A phenylalanine sits midway along the stretch of target chain that this binder grips, with binder side chains gathered around its ring. The target is a bacterial CRISPR-associated protein, possibly a single domain of it, and the binder is a 74-residue minibinder.

Target sequence: MKRHLNTLFVTTQGAYLAKEGETVVVKVEGEVKLTIPVHTLGGIVCFGQVSCSPYLMGFCAEKEVAISFLTETGDFLAKVQGPVSGNVLLRREQYRS

Starting binder: MSKIRALEAFAESESGEISIRFIVFGDKEEIERTLKIMLKKLEKYLEEEEDEEAKEFIKLQIEAVKFLLKKLKQ

Structure prediction before any mutation:
């Protein structure tokens, strides 16, 4: 079976992720810096002080796009996912949880 | 130094059954630090993994991360 992992990694401290229609937008200091259609992604991984809106969380969960939050040093903090979603970048969590 | 960018890597297994696309958003120092952290974790996961399909997937992620690290040095 073919497997595709399309992941957005957000490393900018202070970045804010929001939903605009069916896209995720990355804002830095109130300016949109990146726009990606959610359907092209399998997951989103945020490092450090990155936040996202509840509407984006809900939409991504519905579309089976997991959003993971890590510290700046890569330690796991939290994950937002739907009942059938899986983020294979973090295979250790998938096999051990 | 404060320039924000998005870097992209694509990697596909020899069989073509597994592929990845990584998009990394940040400034140069943020991306470099993050990629080095990811590489270290992925190499540890590869050493601990016993399933051959899972190993192939981890190797592909390592390849993509190494490509992005090289791209940053240009």
């Amino acid at each position: 079976m073919k497997r595709h992992l399309n992941t957005l990694f957000v490393t900018t401290q202070g970045a804010y992720l929001a939903k605009e229609g069916e896209t995720v937008v990355v804002k830095v200091e109130g300016e949109v810096k990146l726009t990606i259609p959610v359907h092209t992604l399998g997951g989103i991984v945020c490092f450090g002080q990155v936040s996202c809106s509840p509407y984006l969380m809900g939409f991504c969960a519905e579309k089976e796009v997991a959003i993971s939050f890590l510290t700046e040093t890569g330690d796991f903090l939290a994950k937002v996912q739907g009942p059938v979603s899986g983020n294979v970048l973090l295979r250790r969590e998938q096999y051990r949880s | 130094m404060s320039k924000i960018r998005a870097l992209e890597a694509f990697a596909e297994s020899e069989s073509g059954e597994i592929s990845i696309r990584f998009i990394v958003f940040g400034d140069k120092e943020e991306i470099e630090r993050t990629l080095k952290i990811m590489l270290k974790k992925l190499e540890k996961y590869l050493e601990e993994e016993e399933d051959e399909e899972a190993k192939e997937f981890i190797k592909l992620q390592i390849e993509a991360v190494k490509f992005l690290l090289k791209k940053l040095k240009q």

Every structure and binding effect described here is computed, not measured.

That phenylalanine is target F9. In the starting model, the binder's second strand pairs with the target's backbone from R3 to T11, extending a β-sheet, while its first helix lies over target F9, T11 and F47. Each variant is compared with the working design, the best one so far.

## Valine at 23

What does I23→V do in the binder's second strand?

Result: The variant is predicted to bind far worse, and I23 stays. The isoleucine makes backbone hydrogen bonds with target T7 and F9 and rests its side chain on L8. Valine is only one carbon smaller, yet it yields no reliable model of the complex. Poorer packing may contribute, but the contacts do not explain so large an effect.

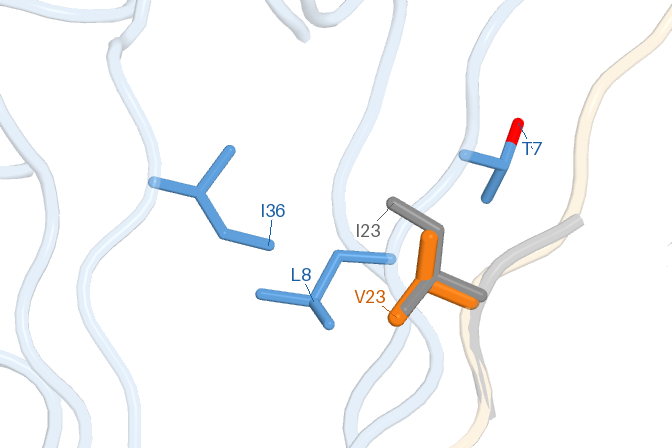
Binder I23→V near target T7, L8 and I36, with the old side chain gray, the new one orange and target residues blue. The close-ups each come from a single predicted structure, whose polar contacts are dashed; the text counts only contacts that most of the models share.

## Glutamine at 54

How does A54→Q, in the binder's second helix, affect the complex?

Result: Predicted binding is essentially unchanged, so the mutation is set aside. Alanine has no consistent contact with the target. The longer, neutral glutamine just grazes target R3, apparently too lightly to matter.

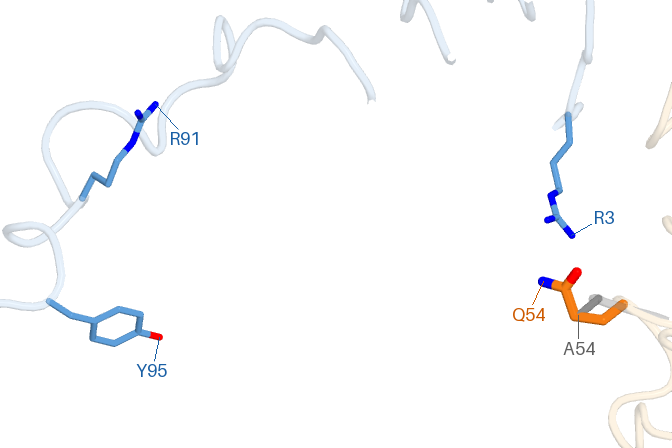
Binder A54→Q with target R3, R91 and Y95.

## Isoleucine at 24

What follows from V24→I in the second strand?

Result: This mutation is predicted to stabilize the complex and enters the working design. Valine lies against target F9; isoleucine keeps that contact and also reaches T11. Both are β-branched and suit a strand, so the extra carbon probably adds packing without straining the backbone. The gain comes even though binder K41 loses its salt bridge with target D75.

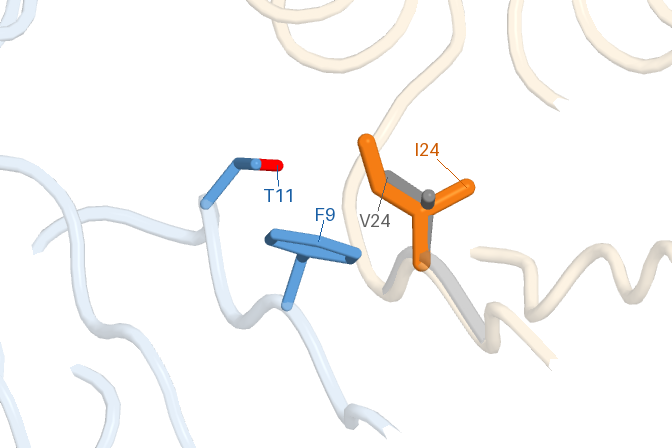
Binder V24→I beside target F9 and T11.

## Glutamate at 20

How does the second strand respond to I20→E?

Result: A large destabilization of the complex is predicted, and I20 is kept. Glutamate still touches target L5, as isoleucine does, but the surrounding contacts shift. Binder F22 loses target L5 and T7, and binder Q61 loses L5, while binder F57 picks up target R3. A carboxylate, which favors water, probably disrupts the hydrophobic cluster around this leucine.

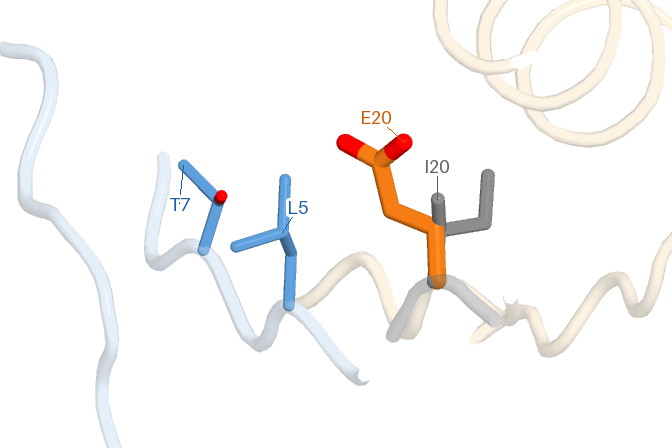
Binder I20→E with target L5 and T7.

## Methionine at 61

What happens with Q61→M in the second helix?

Result: The complex is predicted to be much less stable, so glutamine remains. In the working design it leans on target L5. Methionine might seem a natural partner for a leucine, but the variant cannot be placed on the target with confidence, leaving no new contacts to explain the loss.

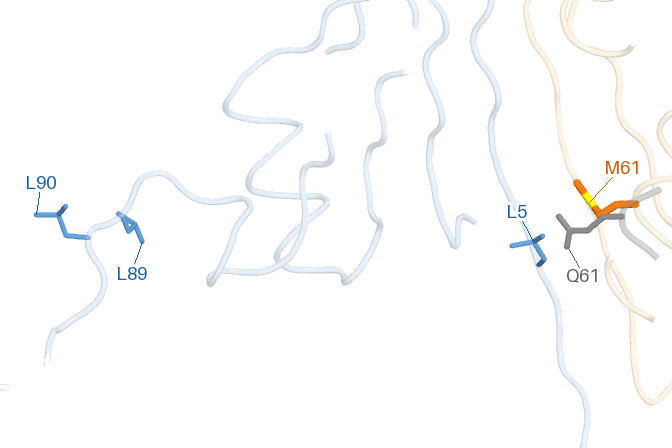
Binder Q61→M with target L5, L89 and L90.

## Valine at 31

Does I31→V, in the first helix, change anything?

Result: The variant is predicted to bind about as well as the working design and is not adopted. Either side chain only brushes target T11, so trimming a carbon here probably removes little from the interface.

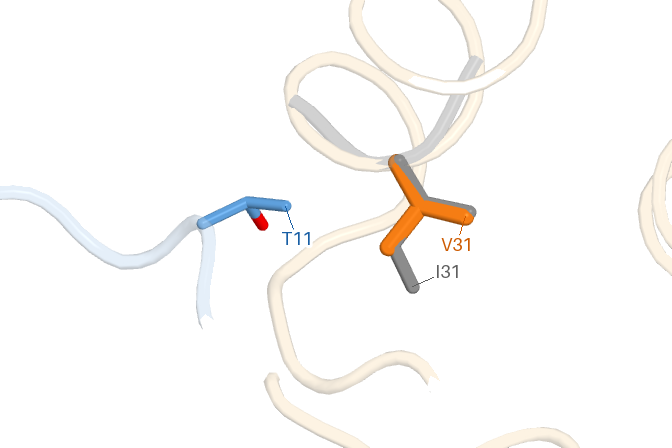
Binder I31→V near target T11.

## Valine at 23, beside I24

What does I23→V do now that its neighbor is isoleucine?

Result: It is predicted to bind worse, and I23 again stays. This time the complex can be modelled. Valine keeps the backbone hydrogen bonds to target T7 and F9 and the contact with L8, but misses I36, which isoleucine reaches in the working design. The longer branch seems to help fill the hydrophobic space between these target side chains.

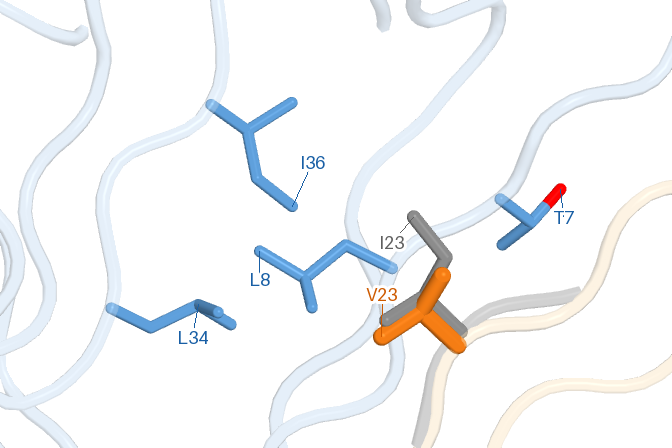
Binder I23→V with target T7, L8, L34 and I36.

## Lysine at 25

What is the effect of F25→K, near the end of the second strand?

Result: The mutation is predicted to destabilize the complex severely and is dropped. Phenylalanine hydrogen-bonds through its backbone to target F9 and T11, while its ring lies among V10, T12, V26, V28, K33 and L34. Lysine gives no dependable bound structure. A positive charge is probably unwelcome in this largely nonpolar patch, especially beside target K33.

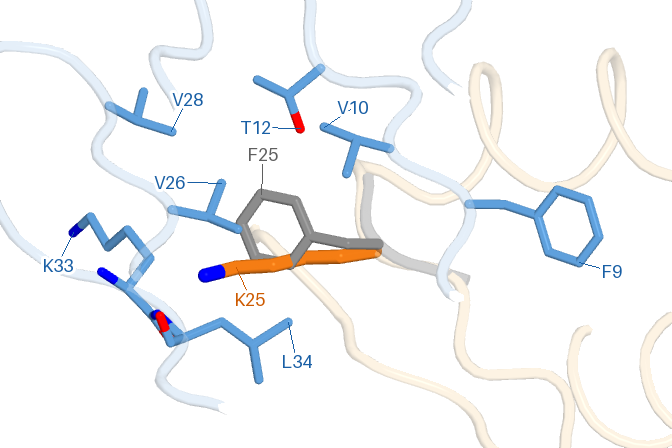
Binder F25→K, with the variant laid onto the earlier design's pose, among target V10, V26, V28, K33 and L34.

## Glutamate at 54

How does A54→E fare in the second helix?

Result: The variant is predicted to bind far better and becomes the working design. Where alanine makes no lasting contact, glutamate forms a salt bridge with target R3, and binder F57 now packs against that arginine too. Since the similarly sized glutamine makes no appreciable difference, the negative charge is the likely cause, perhaps holding R3 where F57 can meet it.

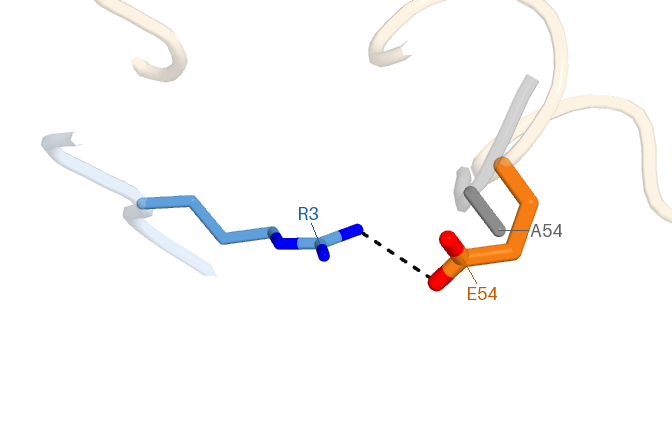
Binder A54→E with target R3.

## Alanine at 34

What comes of T34→A in the first helix?

Result: Predicted stability hardly moves, and threonine is retained. Alanine touches the same target residues, T11 and F47, suggesting that a small side chain suffices. Elsewhere, binder E30 loses a hydrogen bond to target T12 while binder K41 gains one to the backbone of target G74, changes that may offset each other.

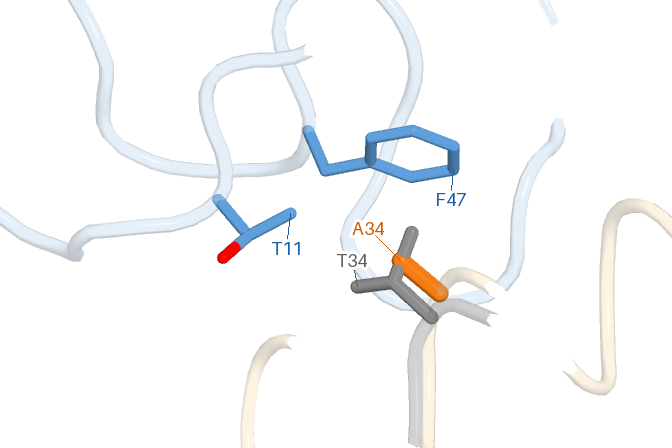
Binder T34→A with target T11 and F47.

## Lysine at 26

What does G26→K do at the end of the second strand?

Result: Much worse binding is predicted, so glycine stays. It makes only glancing contact with target T11 and T12, and the lysine variant has no trustworthy placement on the target. There may be no room for a long side chain, or the binder may need glycine's flexibility to turn toward its helix; the contacts cannot settle which.

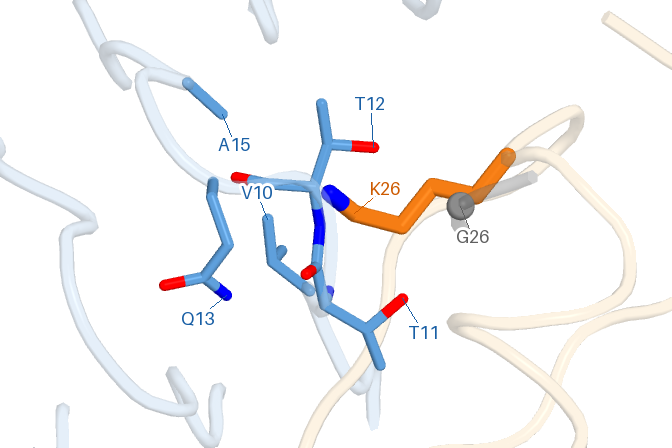
Binder G26→K, with the variant laid onto the earlier design's pose, near target T11, T12 and Q13.

## Leucine at 22

How does F22→L, in the middle of the second strand, compare?

Result: Leucine is predicted to destabilize the complex and is not carried forward. The phenylalanine ring spans target L5, T7 and F9, whereas leucine touches only F9. Binder K41 gains a hydrogen bond to the backbone of target G74, evidently without making up the difference. The position seems to need breadth as well as hydrophobicity.

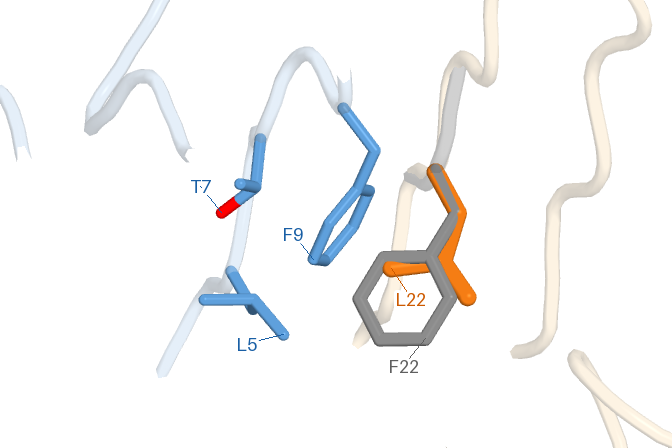
Binder F22→L with target L5, T7 and F9.

## Histidine at 54

What happens when the second helix carries E54→H?

Result: This variant is predicted to bind far worse, and E54 remains. Histidine makes no persistent target contact, so the salt bridge with target R3 disappears, along with binder F57's packing against that residue. A mostly neutral ring appears unable to replace the carboxylate.

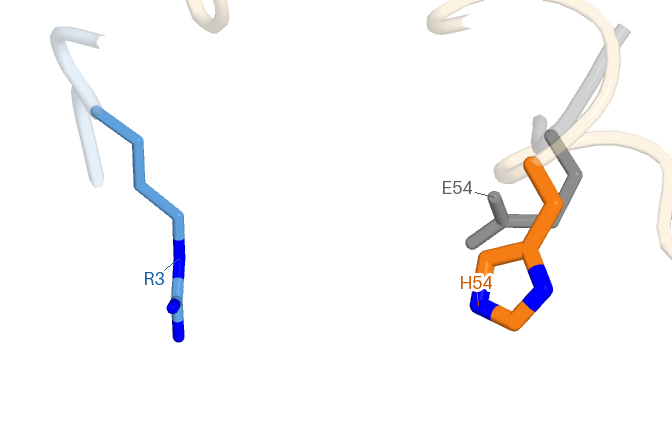
Binder E54→H with target R3.

## Histidine at 21

What does R21→H mean for the second strand?

Result: The prediction is a less stable complex, so arginine is kept. Both residues make backbone hydrogen bonds with target L5 and T7 and lie against N6. The contacts therefore do not account for the decline, though arginine's length or charge could matter.

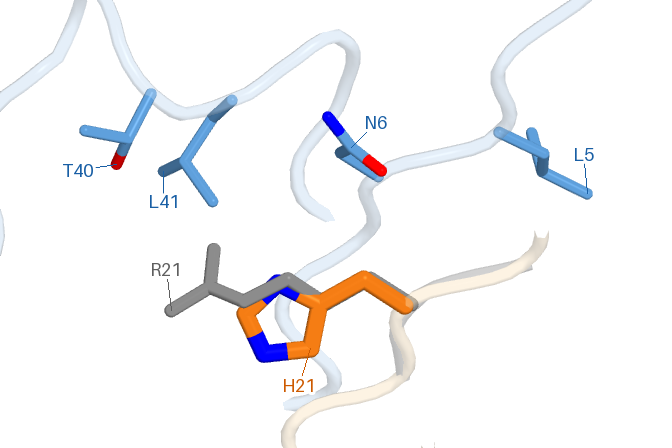
Binder R21→H with target L5, N6, T40 and L41.

## Leucine at 54

How does E54→L affect the design?

Result: It is predicted to destabilize the complex greatly, and glutamate holds its place. Leucine merely skims target R3 and R92 and cannot form a salt bridge. Together with alanine, glutamine and histidine, it suggests that this position depends on complementary charge more than on bulk.

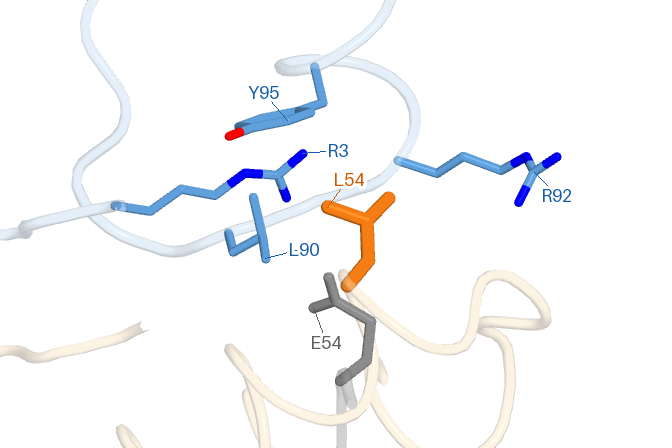
Binder E54→L with target R3, L90, R92 and Y95.

## Isoleucine at 25

What does F25→I bring to the second strand?

Result: Better binding is predicted, and the mutation joins the working design. Isoleucine preserves the backbone hydrogen bonds to target F9 and T11 and the packing against V26, K33 and L34. It gives up target T12 and V28 but touches V10, which phenylalanine no longer does at this stage. Binder I4 gains contact with target T12 and K33, while binder E30 loses its hydrogen bond to T12. A compact, strand-favoring side chain may fit more snugly and let I4 approach, while staying nonpolar as lysine does not.

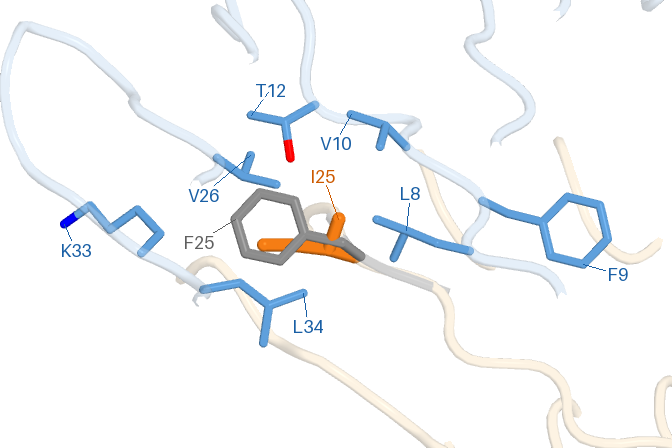
Binder F25→I among target V10, T12, V26, K33 and L34.

## Arginine at 30

What follows from the charge reversal E30→R in the first helix?

Result: Predicted binding stays about level, and E30 is retained. Glutamate lies against target T11 and T12 and hydrogen-bonds to the backbone of Q13. Arginine keeps T11, packs against Q13 and forms a salt bridge with target E72, but loses the T12 contact and the hydrogen bond. The exchange looks roughly even, so a new salt bridge need not be a net gain.

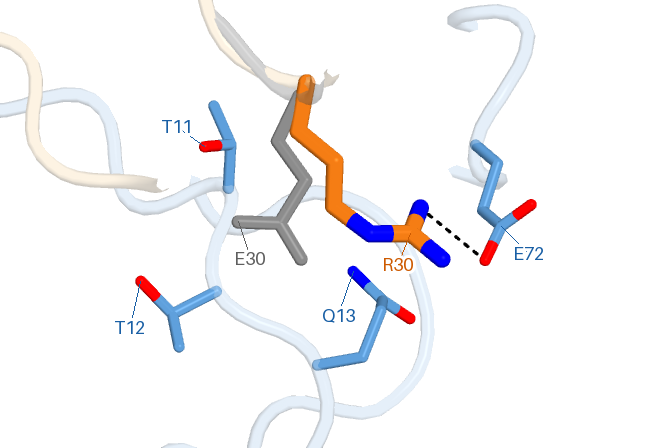
Binder E30→R with target T11, T12, Q13 and E72.

## Histidine at 24

How does I24→H play out in the second strand?

Result: The variant is predicted to bind much worse, leaving I24 in place. Histidine still meets target F9 but loses T11, and binder E30 no longer packs against target T12. Valine also lacks the T11 contact, so the size of the loss may owe something to putting a polar, flat ring where a branched hydrocarbon fits.

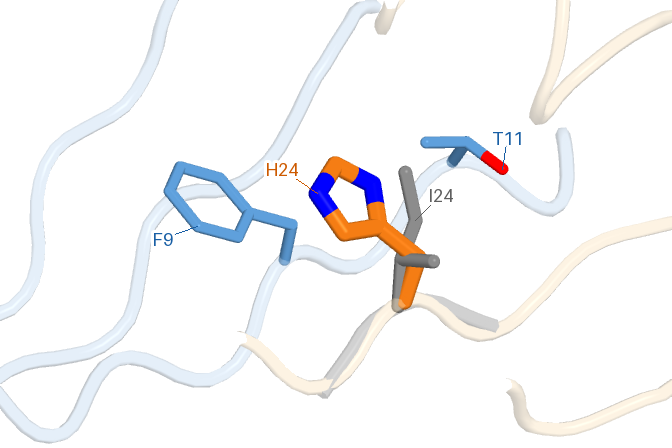
Binder I24→H with target F9 and T11.

## The resulting design

The best design carries V24→I/F25→I/A54→E. It is predicted to bind far better than the starting binder, and its interface is modelled with confidence.

Final binder: MSKIRALEAFAESESGEISIRFIIIGDKEEIERTLKIMLKKLEKYLEEEEDEEEKEFIKLQIEAVKFLLKKLKQ

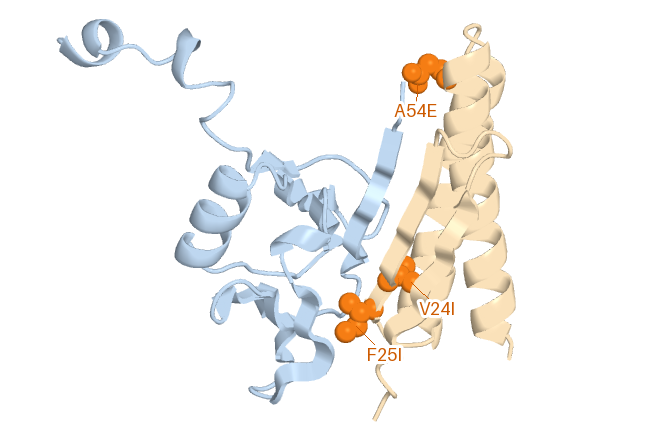
The whole final complex, with the target pale blue, the binder pale orange and side chains that differ from the start as orange spheres.

## What this target wants

The predictions favor a binder strand that pairs with the target's backbone from R3 to T11 and carries well-fitted hydrophobic side chains on both faces. On one face, binder I20, the broad ring of F22 and I24 cover target L5, T7, F9 and T11. On the other, binder I23 reaches target L8 and I36, and I25 sits among target V10, V26, K33 and L34. Beside the strand, a negative charge at binder position 54, paired with target R3, gives the largest predicted gain.

The models disfavor charge at binder positions 20 and 25, histidine at 24, smaller side chains at 22 and 23, and loss of the carboxylate at 54. They also prefer binder R21, G26 and Q61 to the replacements tried, for less clear reasons. Positions 30, 31 and 34 in the binder's first helix each tolerate the substitution tested, with no predicted benefit.